The target is a hydrogenase maturation protease from the Parcubacteria group, possibly a single domain of it.

Target sequence: MDILVFGNTVYEPDSLPLKVLPDLRRQLPGNRFLTLDPNEEWDISGDLIVIDTVINLSEPTIFKSLNAFQTSPRCSTHDFDALAQLRLLDKLGRIGRVTVIGLPPQMSEAAASDFIATVLAEL

Starting minibinder sequence: HLSPEERREAIERLLQEFRELFREFKENYNRLMESESREERRRLIRNMRELARRMREVRRQLNDLGYDIEGERDFRDIRTFFRLARILQ

This is the structural model for those sequences.
């Protein structure tokens, strides 16, 4: 499964998905985890899991489409970053179904890791 | 042969042109995301391809003058732009 992990190590509320990534790689080695690396191209052509922080959530939430996620409030200043690429790929018909795992920013690293692992085992 | 002052002035003009092109590219991107017409989508994609071509040319000219636009703080989104430009090709 291709899993895209959003985040920004500079802006603390957006850092949770990146902080749990090492644990996720260890727990779920059969998945391909992708991040925003300016030197890497995303070779994505099928269904996709996205992990991102959503400021207004009180509990972790699953968005079953990119459109459902796009209508949620966001505090990030990175509108023209990874989400922009996904929106373009989707508009061009180059990716499949997108499922977004939205994390509240105050969630502990352990709880976030456990939730993500549970969700991915159910997919 | 450009003097140091002429080089700075050339870089400033190119940066201003890049900013204008980037703003226009982002406007077309936003319209594309909101479009419901197949014909409008094709037009916007063509516009974005041309803007991307012009922006790559400006980057090349800046590089020729020894200026790396990807290192500029005001253009933090520039790497995302080049990824989008590759997708559009």
């Amino acid at each position: 499964m291709d899993i895209l992990v959003f985040g920004n190590t500079v802006y603390e509320p957006d850092s949770l998905p990146l902080k749990v990534l090492p644990d996720l790689r260890r727990q779920l080695p059969g998945n391909r985890f992708l991040t925003l690396d300016p030197n890497e191209e995303w070779d994505i052509s099928g269904d996709l899991i996205v992990i991102d922080t959503v400021i207004n959530l009180s509990e972790p939430t699953i968005f079953k489409s990119l459109n459902a996620f796009q209508t949620s409030p966001r505090c990030s200043t990175h509108d023209f970053d990874a989400l922009a690429q996904l929106r373009l790929l989707d508009k061009l018909g180059r990716i499949g179904r997108v499922t977004v795992i939205g994390l509240p920013p105050q969630m502990s690293e352990a709880a976030a890791s456990d939730f993500i692992a549970t969700v991915l085992a159910e997919l | 042969h450009l003097s140091p002052e002429e080089r700075r002035e050339a870089i400033e003009r190119l940066l201003q042109e890049f900013r204008e092109l980037f703003r226009e590219f982002k406007e077309n991107y936003n319209r594309l995301m909101e479009s419901e017409s197949r014909e409008e989508r094709r037009r916007l994609i063509r516009n974005m391809r041309e803007l991307a071509r012009r922006m790559r040319e400006v980057r090349r000219q800046l590089n020729d003058l020894g200026y790396d636009i990807e290192g500029e703080r005001d253009f933090r989104d520039i790497r995302t732009f080049f990824r989008l430009a590759r997708i559009l090709q």

Nothing here was measured in an experiment; all structures and binding effects are computational predictions.

The first mutant, L32R with L84N, presumably binds far less well than the starting design. No reliable bound arrangement emerges. In the start, L32 on the binder's first helix lies against the target's K91, while L84 on its third helix meets the target's A84, Q85 and L88. A positive charge beside a lysine and a polar amide on a largely greasy surface could each be costly.

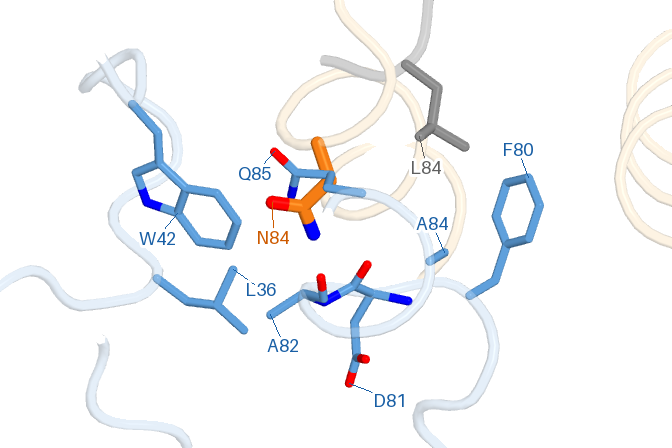
L84N, overlaid on the earlier pose near target F80, A84 and Q85, with the old side chain gray, the new one orange and target residues blue. Throughout, dashed lines are the polar contacts of just the one model drawn; a bond that most other predictions lack is treated as absent in the text.

For F22M with M33L, the predicted change in binding is an increase. On the first helix, M22 brushes the target's F80, where F22 had no lasting contact. L33 still rests against the target's R87 and trades side-chain contact with K91 for a backbone hydrogen bond. The binder's R79 also reaches target N39. Leucine may fit more snugly than flexible methionine, though the credit cannot be divided. Both replacements carry forward in the best design so far.

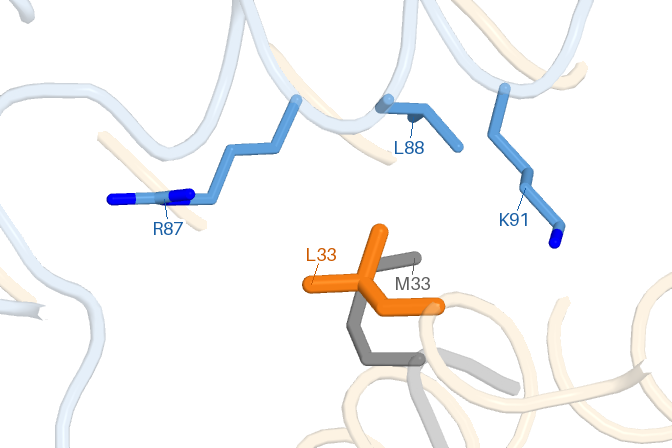
M33L beside target R87, L88 and K91.

Together, R76M, R83F, R86V and L88I are predicted to weaken binding. All lie on the third helix, and the binder shifts position. M76 finds the target's N8, F83 leaves target N39 and E40 for L36, D37 and W42, and I88 moves from target L88 to L92. V86 touches target P38 and W42 but cannot keep arginine's salt bridge to E41. The new hydrophobic contacts apparently do not repay what is lost.

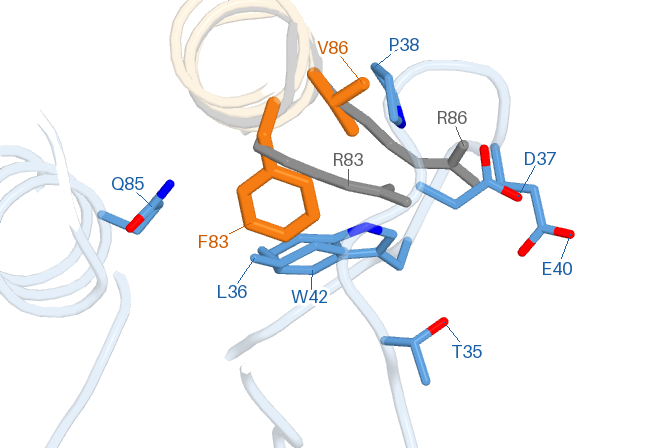
R83F and R86V near target L36, D37, P38 and W42, with the old binder overlaid on the new pose.

The combination L33Y, R76L, T80W and L84V makes predicted binding much weaker. The complex can no longer be modelled with confidence. The binder's L33 had sat against target R87, and its T80 and L84 against F80. Large rings at 33 and 80 may crowd these sites, but no single replacement can be blamed.

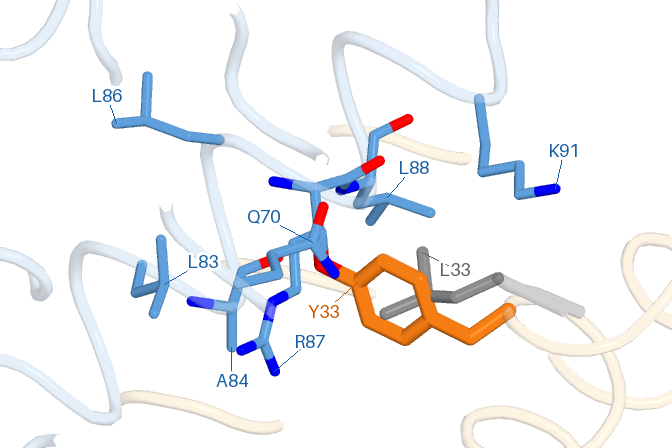
L33Y among target A84, R87, L88 and K91.

The F75A, R83F mutant is predicted to perform on par with the best design so far. In a binder loop, F75 only grazed target N39, so alanine gives up little. F83 exchanges target N39 and E40 for P38 and W42, keeping Q85. The binder's R86 loses its salt bridge to target E41 but hydrogen-bonds to the backbone of P38. Gains and losses seem to cancel, and neither replacement is kept.

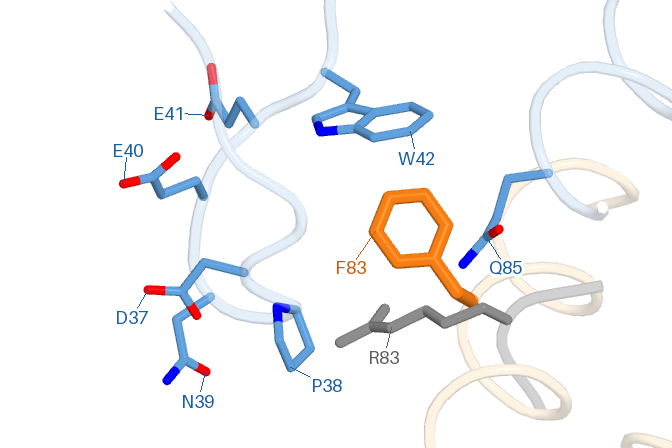
R83F near target P38, N39, W42 and Q85.

With L33E and R86G, the binder is expected to hold the target far more loosely. No dependable pose is found. Glutamate might seem a partner for the target's R87, but leucine probably serves by covering that arginine's hydrocarbon stem. Glycine at 86 removes the salt bridge to target E41 and may also loosen the binder's helix.

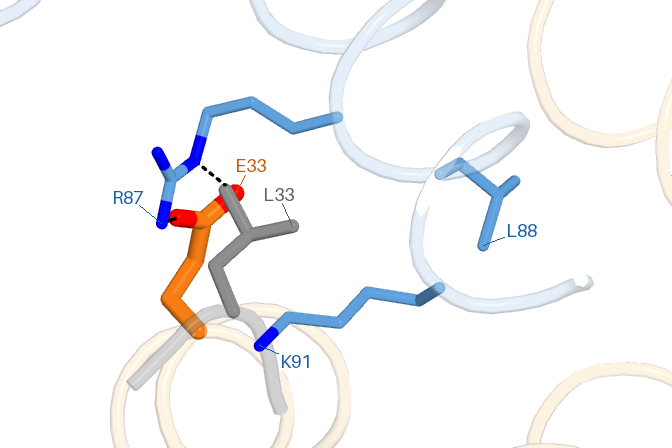
L33E beside target R87, L88 and K91.

F25W with L32D presumably leaves the binder far inferior to the best design so far. Its placement on the target becomes uncertain. On the first helix, F25 had leaned on target F80, and L32 lightly touched L88 and K91. Tryptophan may be too bulky, while aspartate, like arginine earlier, brings charge to a position that seems to prefer a hydrophobe.

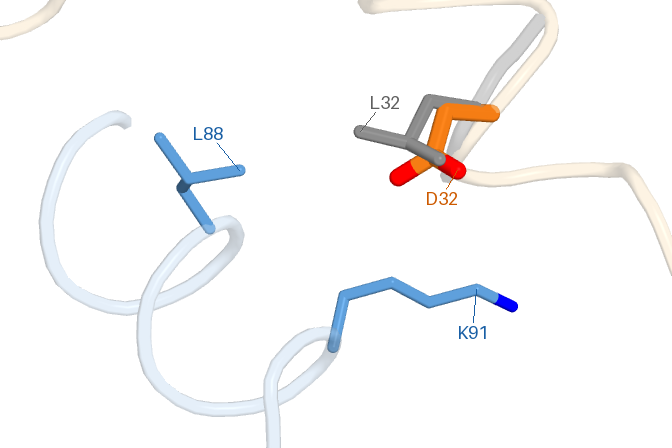
L32D overlaid on the earlier pose, beside target L88 and K91.

The computed effect of D77G with R83V is a gain in binding. The binder's D77 sat near the target's D79, and glycine removes that likely repulsion without adding a contact. V83 touches target N39, E40 and Q85 just as arginine did, suggesting that a compact side chain suffices. The binder's I87 also reaches target E41. Both replacements enter the best design so far.

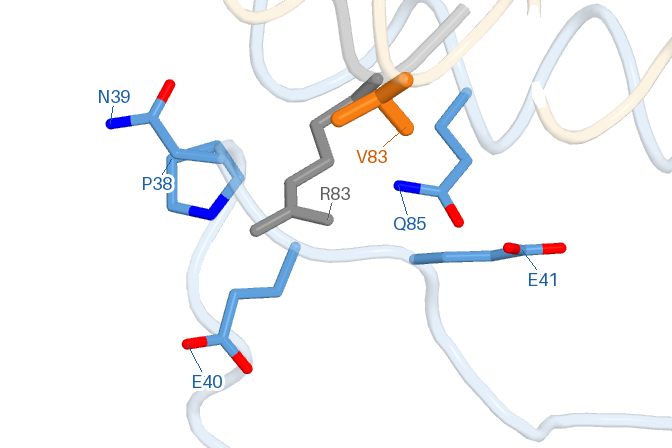
R83V near target N39, E40 and Q85.

L33I, S35N, R41L and L84V together weaken modelled binding. I33 stays against the target's R87 but loses the backbone hydrogen bond to K91, while the loop residue N35 keeps its own. L41, on the second helix, still touches target K91 without arginine's like charge. V84 leaves target Q85 for F80 and A84, retaining L88. The lost hydrogen bond may outweigh the charge relief, but the cause is not isolated.

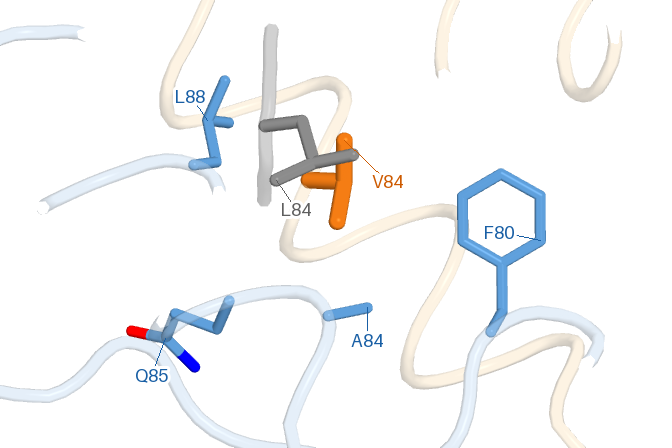
L84V among target F80, A84, Q85 and L88.

G77Y, T80R, F81A and L84V make predicted binding stronger. On the third helix, Y77 now lies against the target's D79, R80 spreads across P38, N39 and F80, and A81 meets F80, which F81 did not steadily reach. V84 only skims target F80 and L88. On the first helix, Y29 and L32 gain contact with target L88, and L33 with A84, so the smaller residues at 81 and 84 may let the binder settle closer. L84V also appeared in losing mutants, which shows how hard it is to judge one replacement within a group. All four are carried forward.

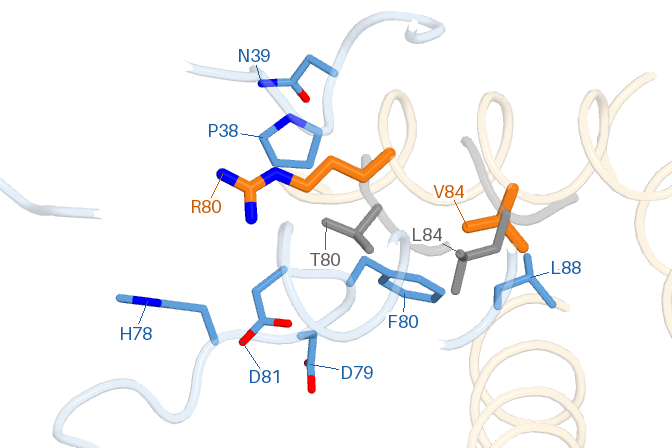
T80R and L84V near target P38, N39, F80 and L88.

The L33M, R86Y mutant is predicted to perform far worse than the best design so far. It yields no trustworthy complex. By now the binder's L33 touches target A84, R87 and L88, with backbone hydrogen bonds to R87 and K91. Methionine was tolerated in the start, so suspicion also falls on tyrosine, which cannot form a salt bridge with target E41.

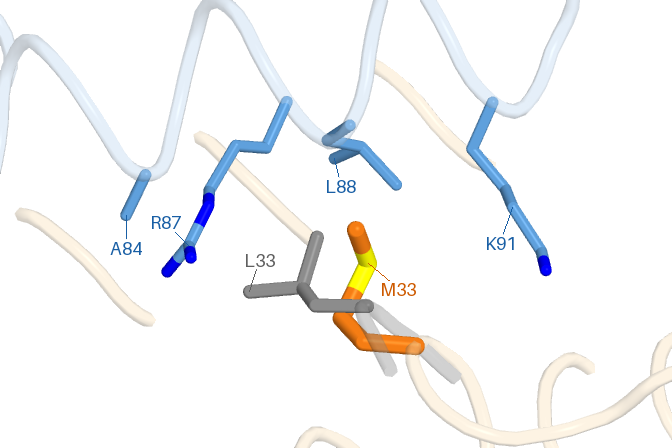
L33M among target A84, R87, L88 and K91.

I45L with L88K is expected to give a much looser binder. The modelling settles on no convincing pose. I45, on the second helix, had only grazed target L92, whereas the binder's L88 lay against the target's L88. Lysine looks the likelier culprit, since it puts charge on a hydrophobic patch flanked by the target's positive R87 and K91.

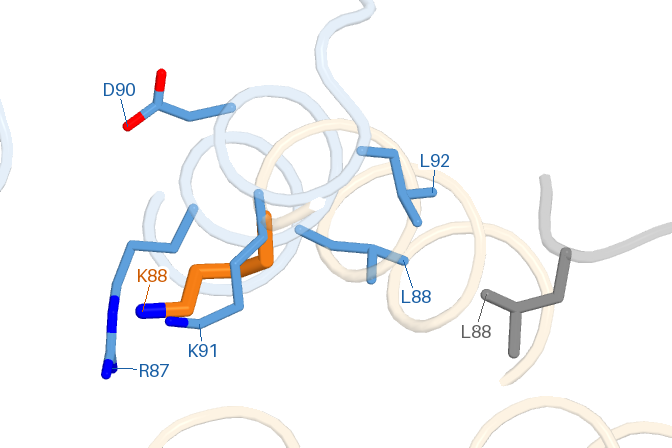
L88K overlaid on the earlier pose, near target R87, L88, K91 and L92.

Y29D, R41E, R79Y and R86H presumably make the binder far inferior. Again its position cannot be assigned reliably. The binder's Y29 had spanned target F80, A84 and L88 and hydrogen-bonded to the backbone of A84, a job aspartate is too short and polar to do. R79's contact with target N39 and R86's salt bridge to E41 are also at stake. Any attraction between the binder's new E41 and target K91 fails to rescue the mutant.

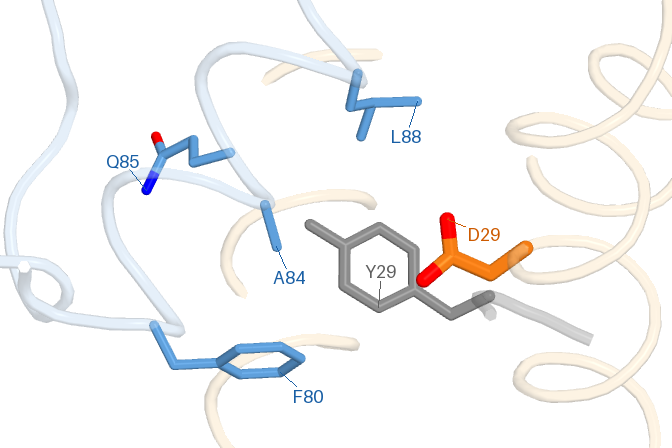
Y29D near target F80, A84, Q85 and L88.

For E34I with I45V, the predicted change is a large decrease in binding. E34, on the first helix, had formed a salt bridge with target R87, whereas isoleucine makes only glancing contact with R87 and K91. The binder's L33 also loses its backbone hydrogen bond to R87. V45 brushes target L92 as before, so the loosened grip on R87 is the more plausible explanation.

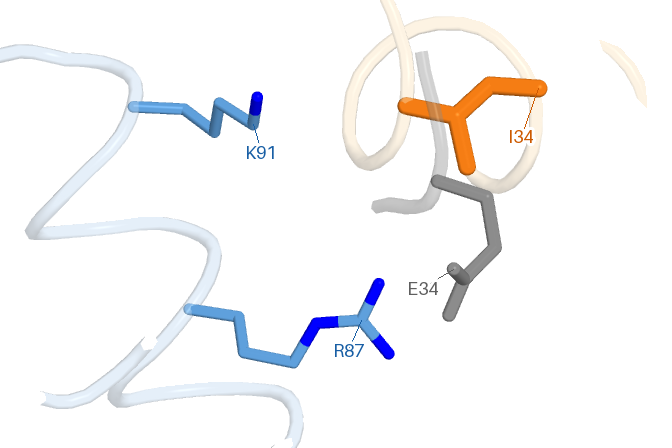
E34I beside target R87 and K91.

A81V with I87Q is computed to weaken binding greatly. No credible docking remains. The binder's I87 had nestled among target Q85, L88 and L89, with a backbone hydrogen bond to R94, and polar glutamine probably suits those leucines poorly. Valine may also be too large where A81 meets target F80.

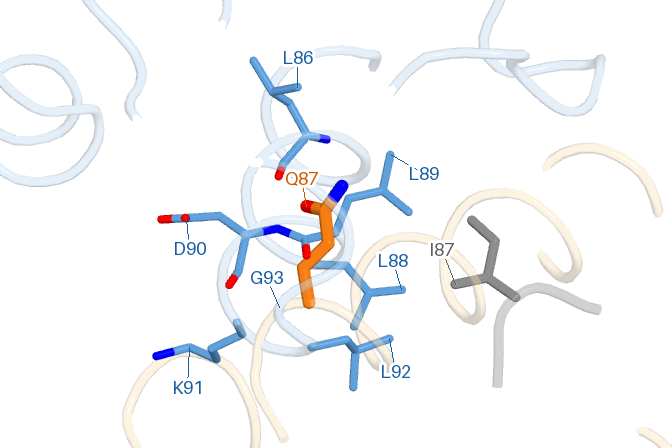
I87Q overlaid on the earlier pose, near target L88, L89 and L92.

K26Y, S35E, R79E and V83I make modelled binding much weaker. On the first helix, K26 had touched target F80 and formed a salt bridge with D79, and tyrosine keeps neither. The binder's F25 and Y29 also leave F80, and Y29 loses its hydrogen bond to target A84. E35 keeps its backbone bond to target K91, while I83 loses touch with E41. E79 gains a hydrogen bond to target N39, and the binder's R80 a salt bridge to D81, but these apparently cannot offset the first helix's losses.

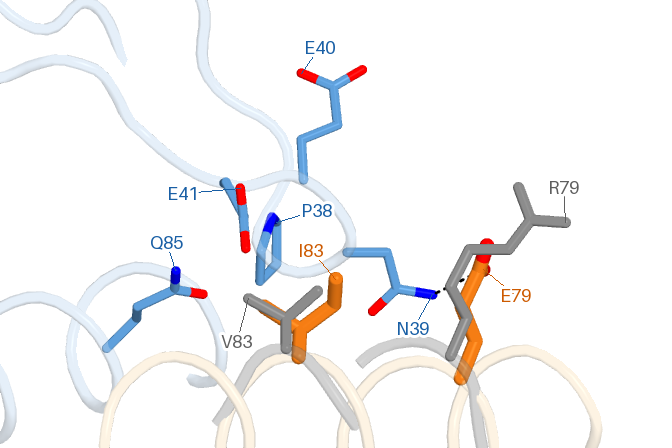
V83I and R79E near target N39, E40 and E41.

The Y29M, E34Y, I45A, R80V mutant is predicted to fall far below the best design so far. M29 retains target F80 and A84 but loses L88 and tyrosine's hydrogen bond. Y34 gives up the salt bridge to target R87, and A45 no longer reaches L92. V80 stays by target P38 and N39, adding a backbone hydrogen bond, but leaves F80. Several modest losses probably add up.

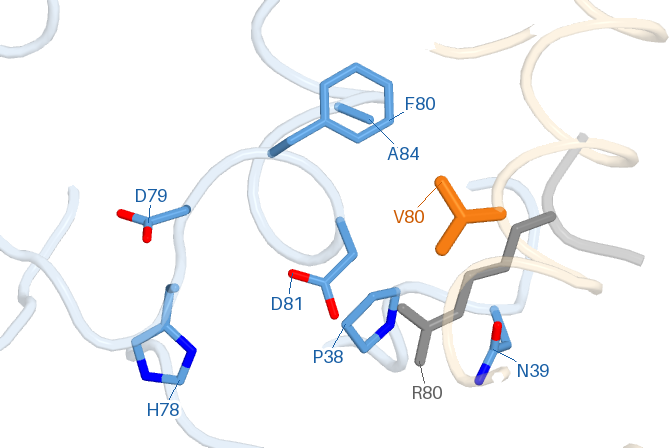
R80V near target P38, N39 and F80.

The overall best design carries F22M, M33L, D77Y, T80R, F81A, R83V and L84V. It has a confidently modelled interface and is predicted to bind far better than the start.

Final sequence: HLSPEERREAIERLLQEFRELMREFKENYNRLLESESREERRRLIRNMRELARRMREVRRQLNDLGYDIEGERDFRYIRRAFVVARILQ

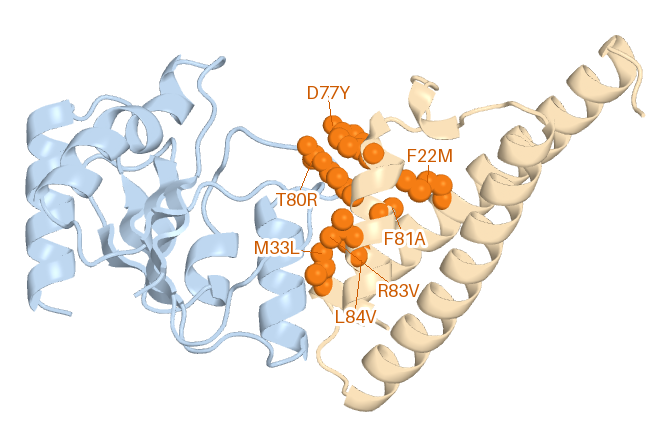
The final complex, with the target pale blue, the binder pale orange and side chains that differ from the start as orange spheres.

The predictions favor a binder that covers the target's F80, A84, L88 and L89 with well-fitted, mostly hydrophobic side chains. On the first helix, that means M22, F25, leucines at 32 and 33, and Y29, which also supplies a hydrogen bond. On the third, it means I87 and L88, compact residues at 81, 83 and 84, and longer ones at 77 and 80 to reach the target's loops. Around this core, the favored charges are complementary: binder K26 with target D79, E34 with R87, and R86 with E41.

The predictions argue against charged or strongly polar replacements at binder positions 29, 32, 33, 84, 87 and 88, an acid at 77, extra bulk at 25, 33 or 81, and giving up those salt bridges. Because every mutant combined replacements, these preferences remain inferences about individual positions.